# Side-chain replacements in a minibinder against a YlbF family regulator

The target was a YlbF family regulator from Verrucomicrobiota, or possibly one domain of it.

Target sequence: MTLLAETSAVMTKTRELCAAIAGDEHFSRLQKDVERFLEDDCARLMYKTVHERGEELHQKQHAGIKLAPTEIGEFEAARDELMRNEVASSFLEAQGELEAMQRTIGKYITMTLELGRVPTEGELAESEGGCCGGGGGGGGCCS

Starting binder sequence: SEAKFQALIDLVKENGQFNWFLVMVIRFILQKLEEEGLEEMSEEERERKREEIRSLLEIARLHVPMTDEQIEEIIDIILQ

Computed backbone of the complex, before any changes:
């Protein structure tokens, strides 16, 4: 395909975007926050516990099962403890920033296809609320 | 090495498991093993490393569906 040829302007600029990301010092710091998390047994256990309990609550909610107040309280207490752990909270912030970057870049691409031109920053900001409306980043469209 | 990393990336792509966090976990593991000198490890040290690597991949498993067999295959390649 002409647009996806290795020498095409689209693919050339795509590789330049990726190079800018890979060379960014802030990106490097986010990667180190992830590495610090991977080295920390306590932070990993806290994260795993919160993630597993949150998934259990989500699945019960999706199945129409009522959530016990004590079950919600225990999850929220575990989540609050996780957020007080500096290694874990730095990992979560890094994860969120990386995902937001992917989402924003994807939104630019999606809106360009829809509009036939590059969206303005204002147009991008106005689409912020609805990923299902064609705005938003890559994967994981909300319902 | 880069060749091993590329082989692991190709494997996870084939399994439909490509995910930025799984890739970071794999890269972290390979970097640590290179620093520790994987080629100089005894069989006993490699077995202990297998358990450590598995625990890290279990964290990645929270985001990426993987079977126990797929995890062991990744570990086998990492420890080659």
């Amino acid at each position: 395909m002409t647009l996806l040829a290795e020498t095409s302007a689209v693919m050339t600029k795509t590789r330049e975007l990726c190079a800018a990301i890979a060379g960014d010092e802030h990106f490097s710091r986010l990667q180190k926050d992830v590495e610090r998390f991977l080295e920390d047994d306590c932070a990993r256990l806290m994260y795993k516990t919160v993630h597993e309990r949150g998934e259990e609550l989500h699945q019960k909610q999706h199945a129409g099962i009522k959530l016990a107040p004590t079950e919600i309280g225990e999850f929220e207490a575990a989540r609050d403890e996780l957020m007080r752990n500096e290694v874990a909270s730095s990992f979560l912030e890094a994860q969120g920033e990386l995902e937001a970057m992917q989402r924003t870049i994807g939104k630019y691409i999606t809106m360009t296809l829809e509009l036939g031109r590059v969206p303005t920053e204002g147009e991008l900001a106005e689409s912020e609320g609805g990923c299902c409306g064609g705005g938003g980043g890559g994967g994981g469209c909300c319902s | 090495s880069e060749a091993k990393f590329q082989a692991l990336i190709d494997l996870v792509k084939e399994n439909g498991q490509f995910n930025w966090f799984l890739v970071m976990v794999i890269r972290f593991i390979l970097q640590k093993l290179e620093e520790e000198g994987l080629e100089e490890m005894s069989e006993e040290e490699r077995e202990r490393k297998r358990e450590e690597i598995r625990s890290l991949l279990e964290i990645a498993r929270l985001h990426v569906p993987m079977t126990d067999e797929q995890i062991e295959e990744i570990i086998d390649i990492i420890l080659q």

All structures and effects on binding described here were computed, and none was measured.

## 1. F28L/I59K

The model rated the binder mutant F28L/I59K much less likely to bind than the starting design, which remained the running best. Binder F28 had rested against target L38 and E39, and I59 against target R44 and K48. The mutant could not be placed reliably. A smaller side chain at 28 and a positive charge beside two basic target residues could each have contributed.

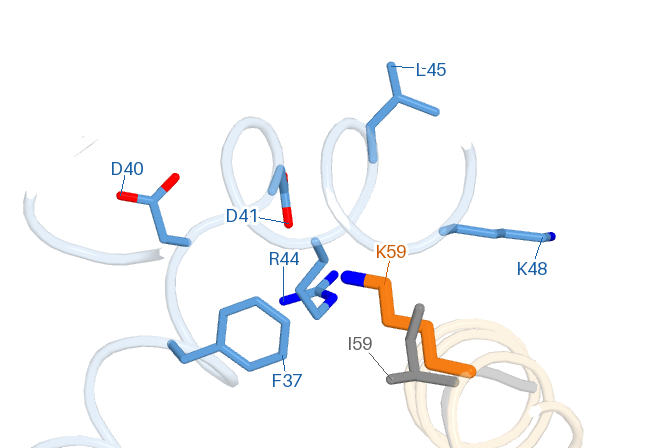
I59K laid onto the earlier design's pose near target F37, R44, L45 and K48, with the old side chain gray, the new one orange and target residues blue. Only one of the repeated predictions is pictured each time, with dashes for its possible hydrogen bonds; the discussion ignores those that don't recur across predictions.

## 2. F21D

With F21D, predicted binding became far less likely. F21, in binder helix 2, had contacted a hydrophobic patch formed by target V34, L38 and F91, and its replacement left no dependable pose. Aspartate probably failed to cover this patch, where burying its charge would also be costly.

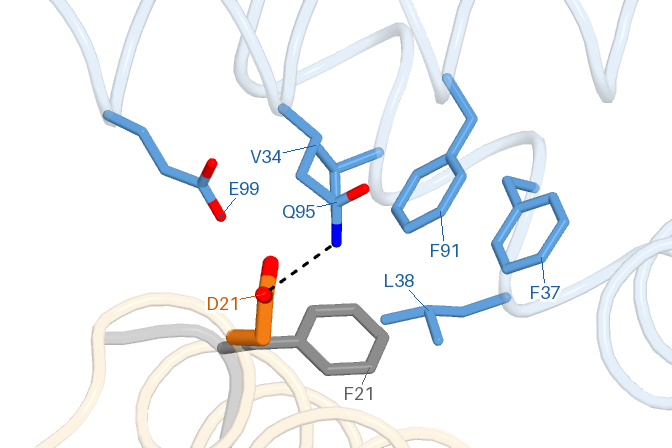
F21D with target V34, F37, L38 and F91.

## 3. F28Q/H63R

F28Q/H63R was less likely to bind, according to the model. The replacements removed the ring lying on target L38 and E39 and the histidine that had hydrogen-bonded to target Y47. Either loss might have mattered, but the mutant's position was too uncertain to reveal new contacts.

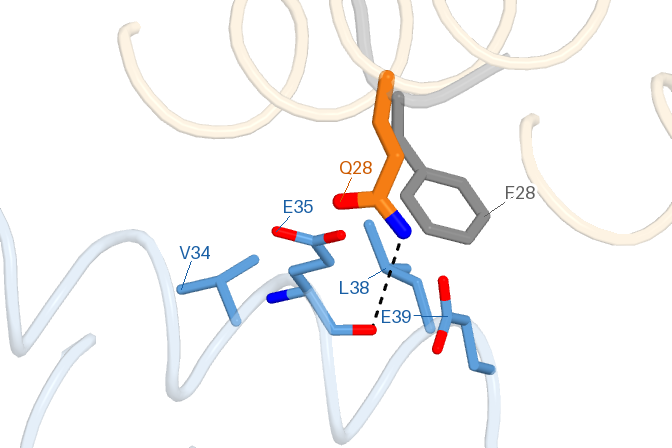
F28Q with target V34, E35, L38 and E39.

## 4. M24F/F28L

The modelled likelihood of binding fell with M24F/F28L, and no convincing complex emerged. Binder M24 had lain against target Q31 and V34, one helical turn from F28. A rigid ring may have fitted poorly in place of flexible methionine, or leucine may have covered target L38 less well.

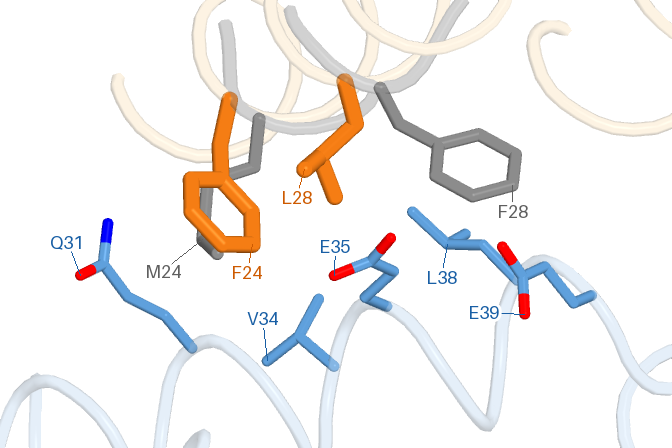
M24F/F28L with target Q31, V34, L38 and E39.

## 5. M41F

M41F left the predicted chance of binding about the same and was not retained. Neither side chain at this binder loop position made lasting contact with the target, so the added ring had no evident partner.

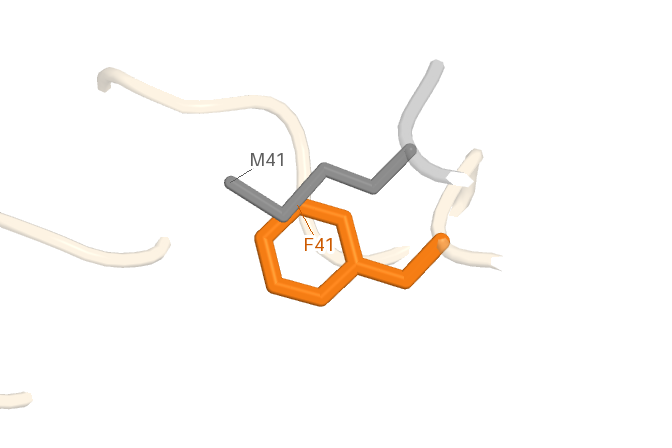
M41F, with no target residue close enough to draw.

## 6. N15R/Q31R

N15R/Q31R was more likely to bind, by the model, and became the running best. In binder helix 2, Q31 had only grazed target E35, whereas the longer, positively charged arginine formed a salt bridge with it. Position 15, in helix 1, had no stable target contact before or after. The bridge was the more obvious explanation, although neither replacement was tested alone.

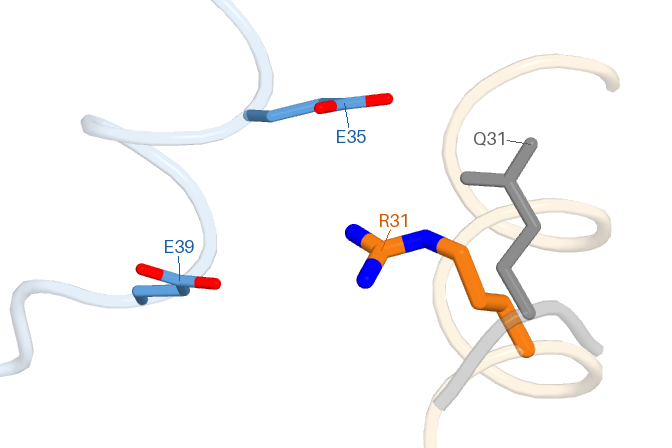
Q31R with target E35 and E39.

## 7. L22T/E43P

L22T/E43P raised the modelled likelihood of binding, and both replacements were carried forward. Neither binder position engaged the target consistently in either form, but binder I59 gained packing against target Y47. Proline, often well suited to the start of a helix, might have influenced how helix 3 sat. The contacts did not establish a cause.

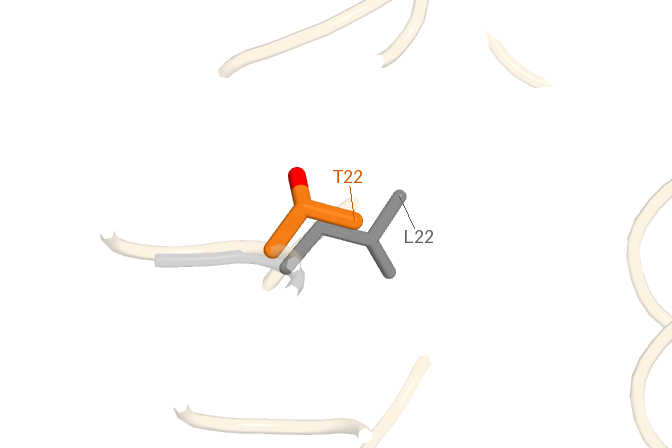
L22T, with no target residue near enough to show.

## 8. L38G/R54W

The model found little difference between the binder mutant L38G/R54W and the running best, which was kept. Binder positions 38, in a loop, and 54, in helix 3, remained outside the interface. Binder E58 formed a salt bridge with target K48, without apparent benefit.

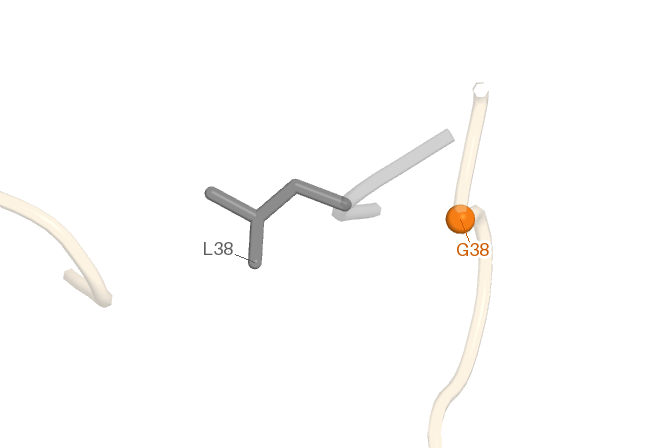
Binder L38G, with the old binder laid onto the new pose and no target residue within drawing range.

## 9. F28V/R31D

F28V/R31D was predicted to be much less likely to bind. Valine still reached target L38 but no longer E39. Aspartate lost the salt bridge to target E35 and brought a negative charge to the helix facing that acidic residue. Binder M24 gained packing on E35, while I59 lost it on target Y47. Reduced coverage and charge reversal were both plausible causes.

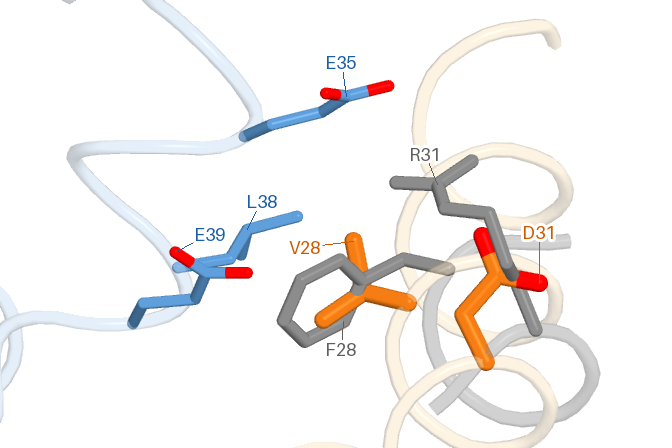
F28V/R31D with target E35, L38 and E39.

## 10. F28L/L62A

Binding was far less likely for F28L/L62A in the model, which gave no trustworthy pose. L62, in binder helix 3, had packed against target Y47, K48 and H51, with a backbone hydrogen bond to H51. Alanine could in principle keep that bond but offered little packing surface. With F28 also replaced, both contacting helices lost hydrophobic bulk.

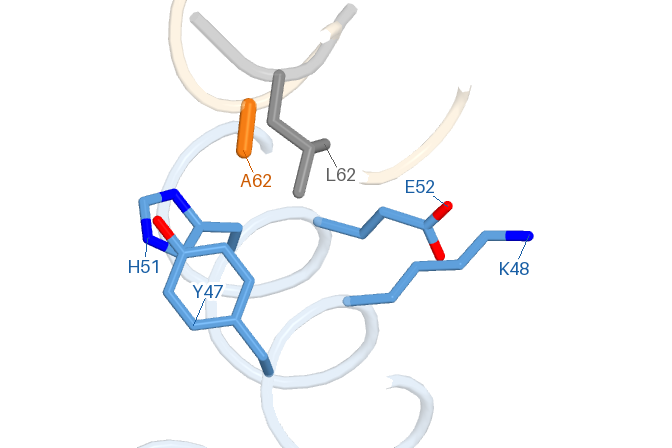
L62A with target Y47, K48, H51 and E52.

## 11. R31K/S55Q

R31K/S55Q was about as likely to bind as the running best, by the model, and was set aside. Lysine preserved the salt bridge with target E35, suggesting that either basic residue could serve. Binder position 55 lost its marginal contact with target R44, and I59 its packing on target Y47, at no clear cost.

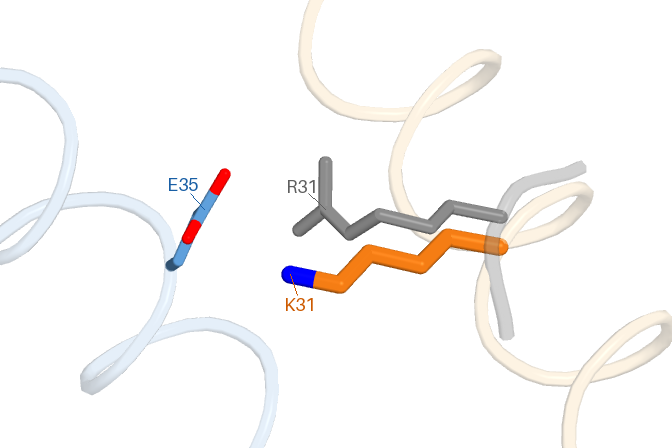
R31K with target E35.

## 12. F28K/L56E

The predicted likelihood of binding dropped sharply with F28K/L56E. Lysine still packed against target L38 and E39 and hydrogen-bonded to the L38 backbone, but its charge lay near the positive target R44. Binder L56 had packed on L38 and R44, whereas glutamate only brushed R44.

The bridge from binder R31 to target E35 and the packing of I59 on target Y47 also disappeared, although binder H63 gained packing on Y47. Charged residues probably made poor substitutes for the hydrophobic pair around target L38.

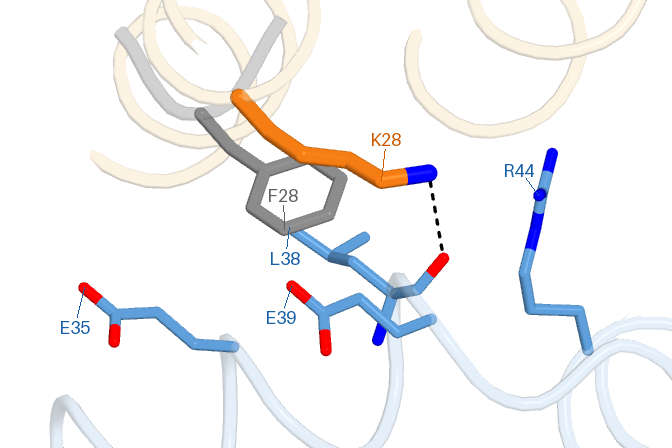
F28K with target E35, L38, E39 and R44.

## 13. F28A/E58H

For F28A/E58H, the model made binding much less likely and could not position the binder with confidence. Binder E58 had been in only slight contact with target K48. Cutting the F28 ring down to a methyl group, too short to cover target L38 and E39, was therefore the likelier cause.

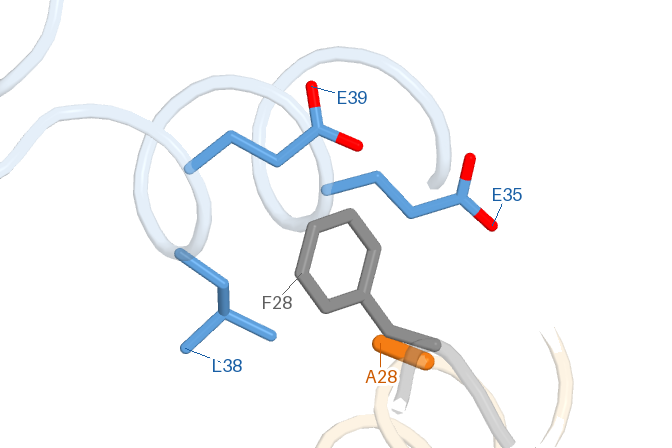
F28A with target E35, L38 and E39.

## 14. R31K/L62I

R31K/L62I made no appreciable difference to predicted binding, and the running best stood. This time lysine barely reached target E35, so a firm salt bridge appeared dispensable. Isoleucine retained packing on target Y47 and H51, while losing the K48 contact and the backbone hydrogen bond. A hydrophobic residue of leucine's size seemed sufficient at 62.

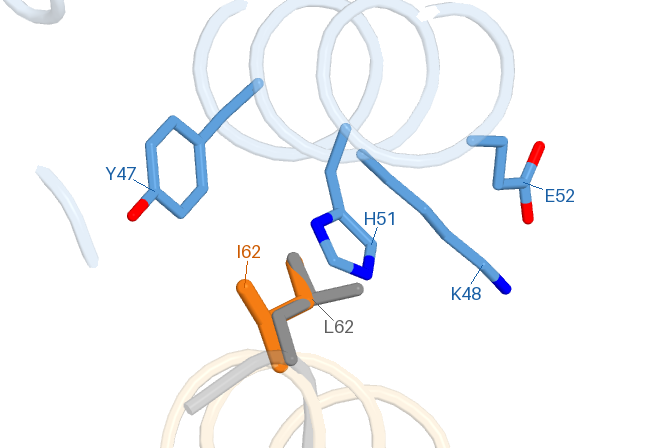
L62I with target Y47, K48, H51 and E52.

## 15. K13A

K13A made binding more likely in the model, and this mutant became the running best. Position 13, in binder helix 1, had no persistent target contact as either residue, but binder H63 added packing to its hydrogen bond with target Y47. Alanine favors helices and might have acted through the fold, although the contacts left the gain largely unexplained.

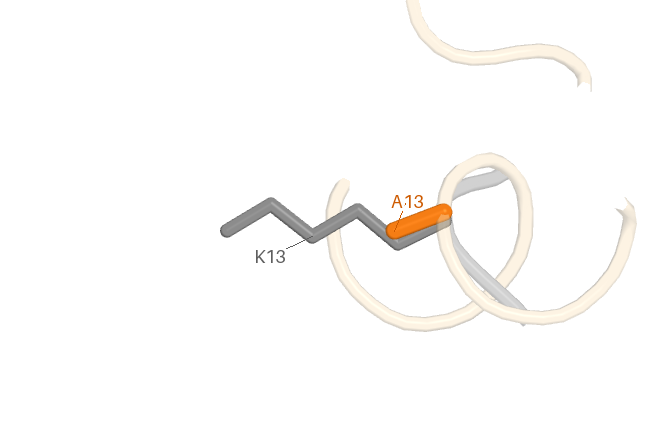
K13A, with no target residue close enough to draw.

## 16. E52R

The binder replacement E52R was neutral for predicted binding and was not adopted. Neither charge at this helix 3 position engaged the target. The salt bridge between binder E58 and target K48 reappeared, again without a discernible advantage.

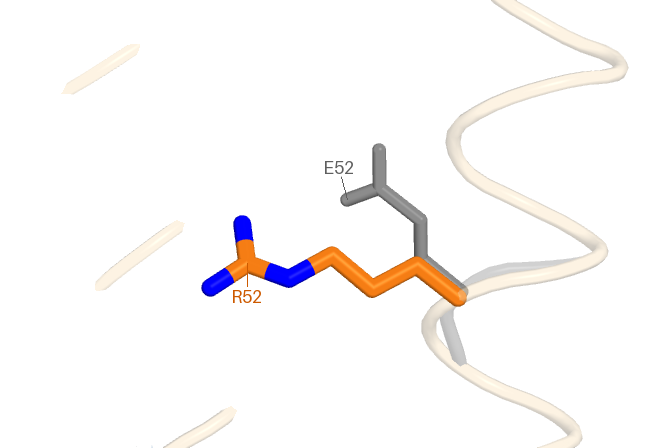
Binder E52R, with no target residue near enough to show.

## 17. L56M/E58Y

By the model, L56M/E58Y was less likely to bind than the running best. Methionine only skimmed target L38 and R44, where leucine had packed, and tyrosine lost the slight contact with target K48. New packing of binder F28 on target E35 and a hydrogen bond from binder S55 to R44 did not compensate. Branched leucine may have fitted better, though the replacements were not separated.

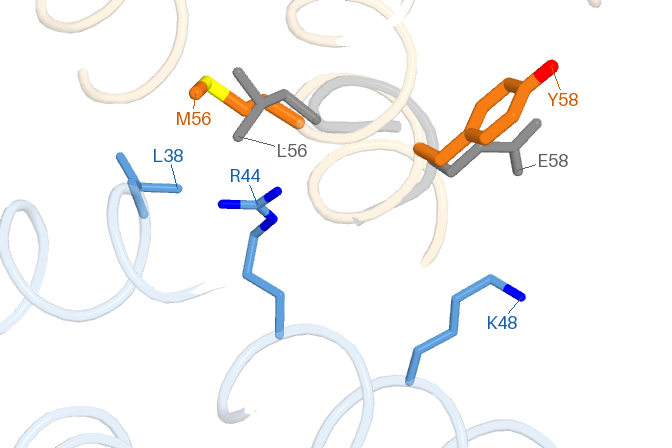
L56M/E58Y with target L38, R44 and K48.

## 18. A7E/I74L

The computed chance of binding was essentially unchanged by A7E/I74L, which was not kept. These positions, in binder helices 1 and 4, made no sustained contact with the target before or after replacement.

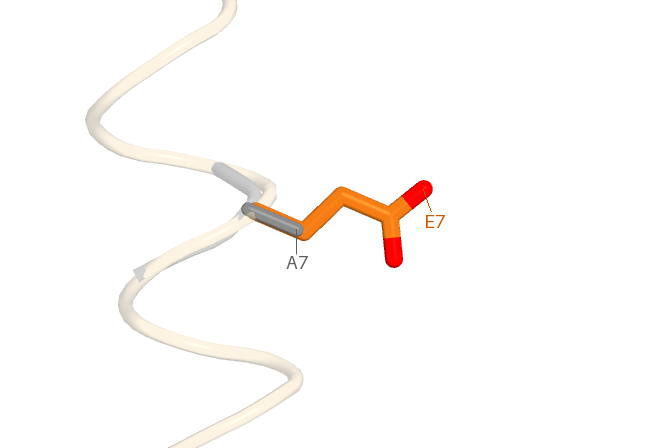
A7E, with no target residue within drawing range.

## 19. D10N

D10N was neither clearly more nor less likely to bind in the model, leaving the running best in place. Removing this negative charge from binder helix 1 neither created nor broke a target contact.

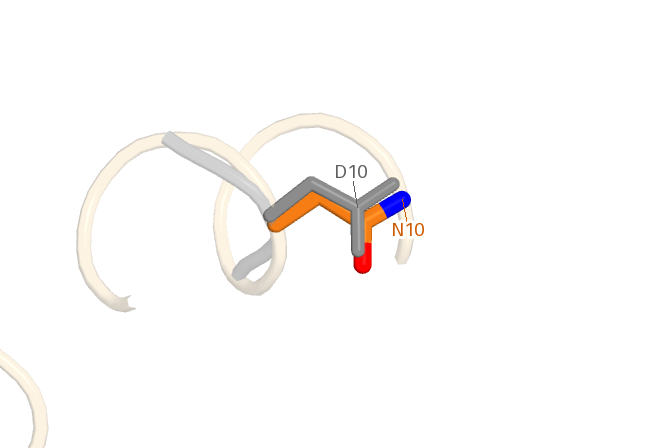
D10N, with no target residue close enough to draw.

## The final design and the target's preferences

The best design overall carried K13A/N15R/L22T/Q31R/E43P. It was predicted to be far more likely to bind than the starting design, and its interface was modelled with confidence.

Final binder sequence: SEAKFQALIDLVAERGQFNWFTVMVIRFILRKLEEEGLEEMSPEERERKREEIRSLLEIARLHVPMTDEQIEEIIDIILQ

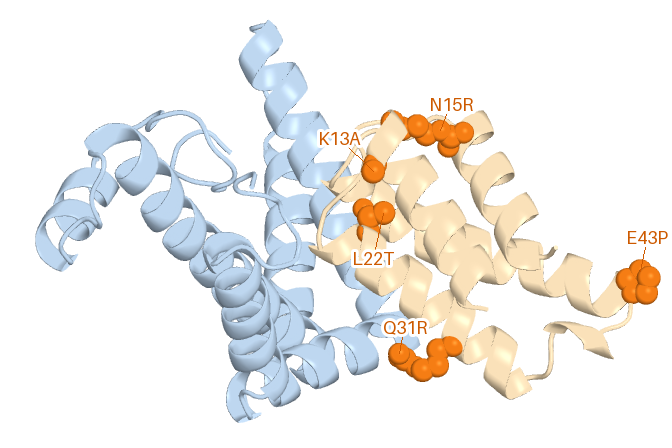
The whole final complex, with the target pale blue, the binder pale orange and side chains that differ from the start as orange spheres.

The predictions favored a hydrophobic face on binder helix 2. W20 lay against target V34, Q95, L98 and E99, F21 against V34, L38 and F91, M24 against Q31 and V34, V25 against L38, and F28 against L38 and E39. Only F21 was tested alone, and W20 and V25 were never varied. Every mutant lacking F28 fared worse, which supported keeping its ring, although each carried a second replacement.

Beside this face, the predictions favored arginine or lysine at binder position 31, opposite target E35. Binder K32 formed an untested salt bridge with target E39. On helix 3, they favored leucine at 56 against target L38 and R44, isoleucine at 59 against R44 and Y47, leucine or isoleucine at 62 against Y47 and H51, and histidine at 63 to hydrogen-bond with Y47.

Replacements outside the interface were mostly neutral, and the gains from K13A and L22T/E43P had no clear contact explanation. The changes to avoid, as far as the predictions and the paired replacements could show, were charges at binder positions 21, 28, 56 and 59, an acid at 31, and small side chains at 28 or 62.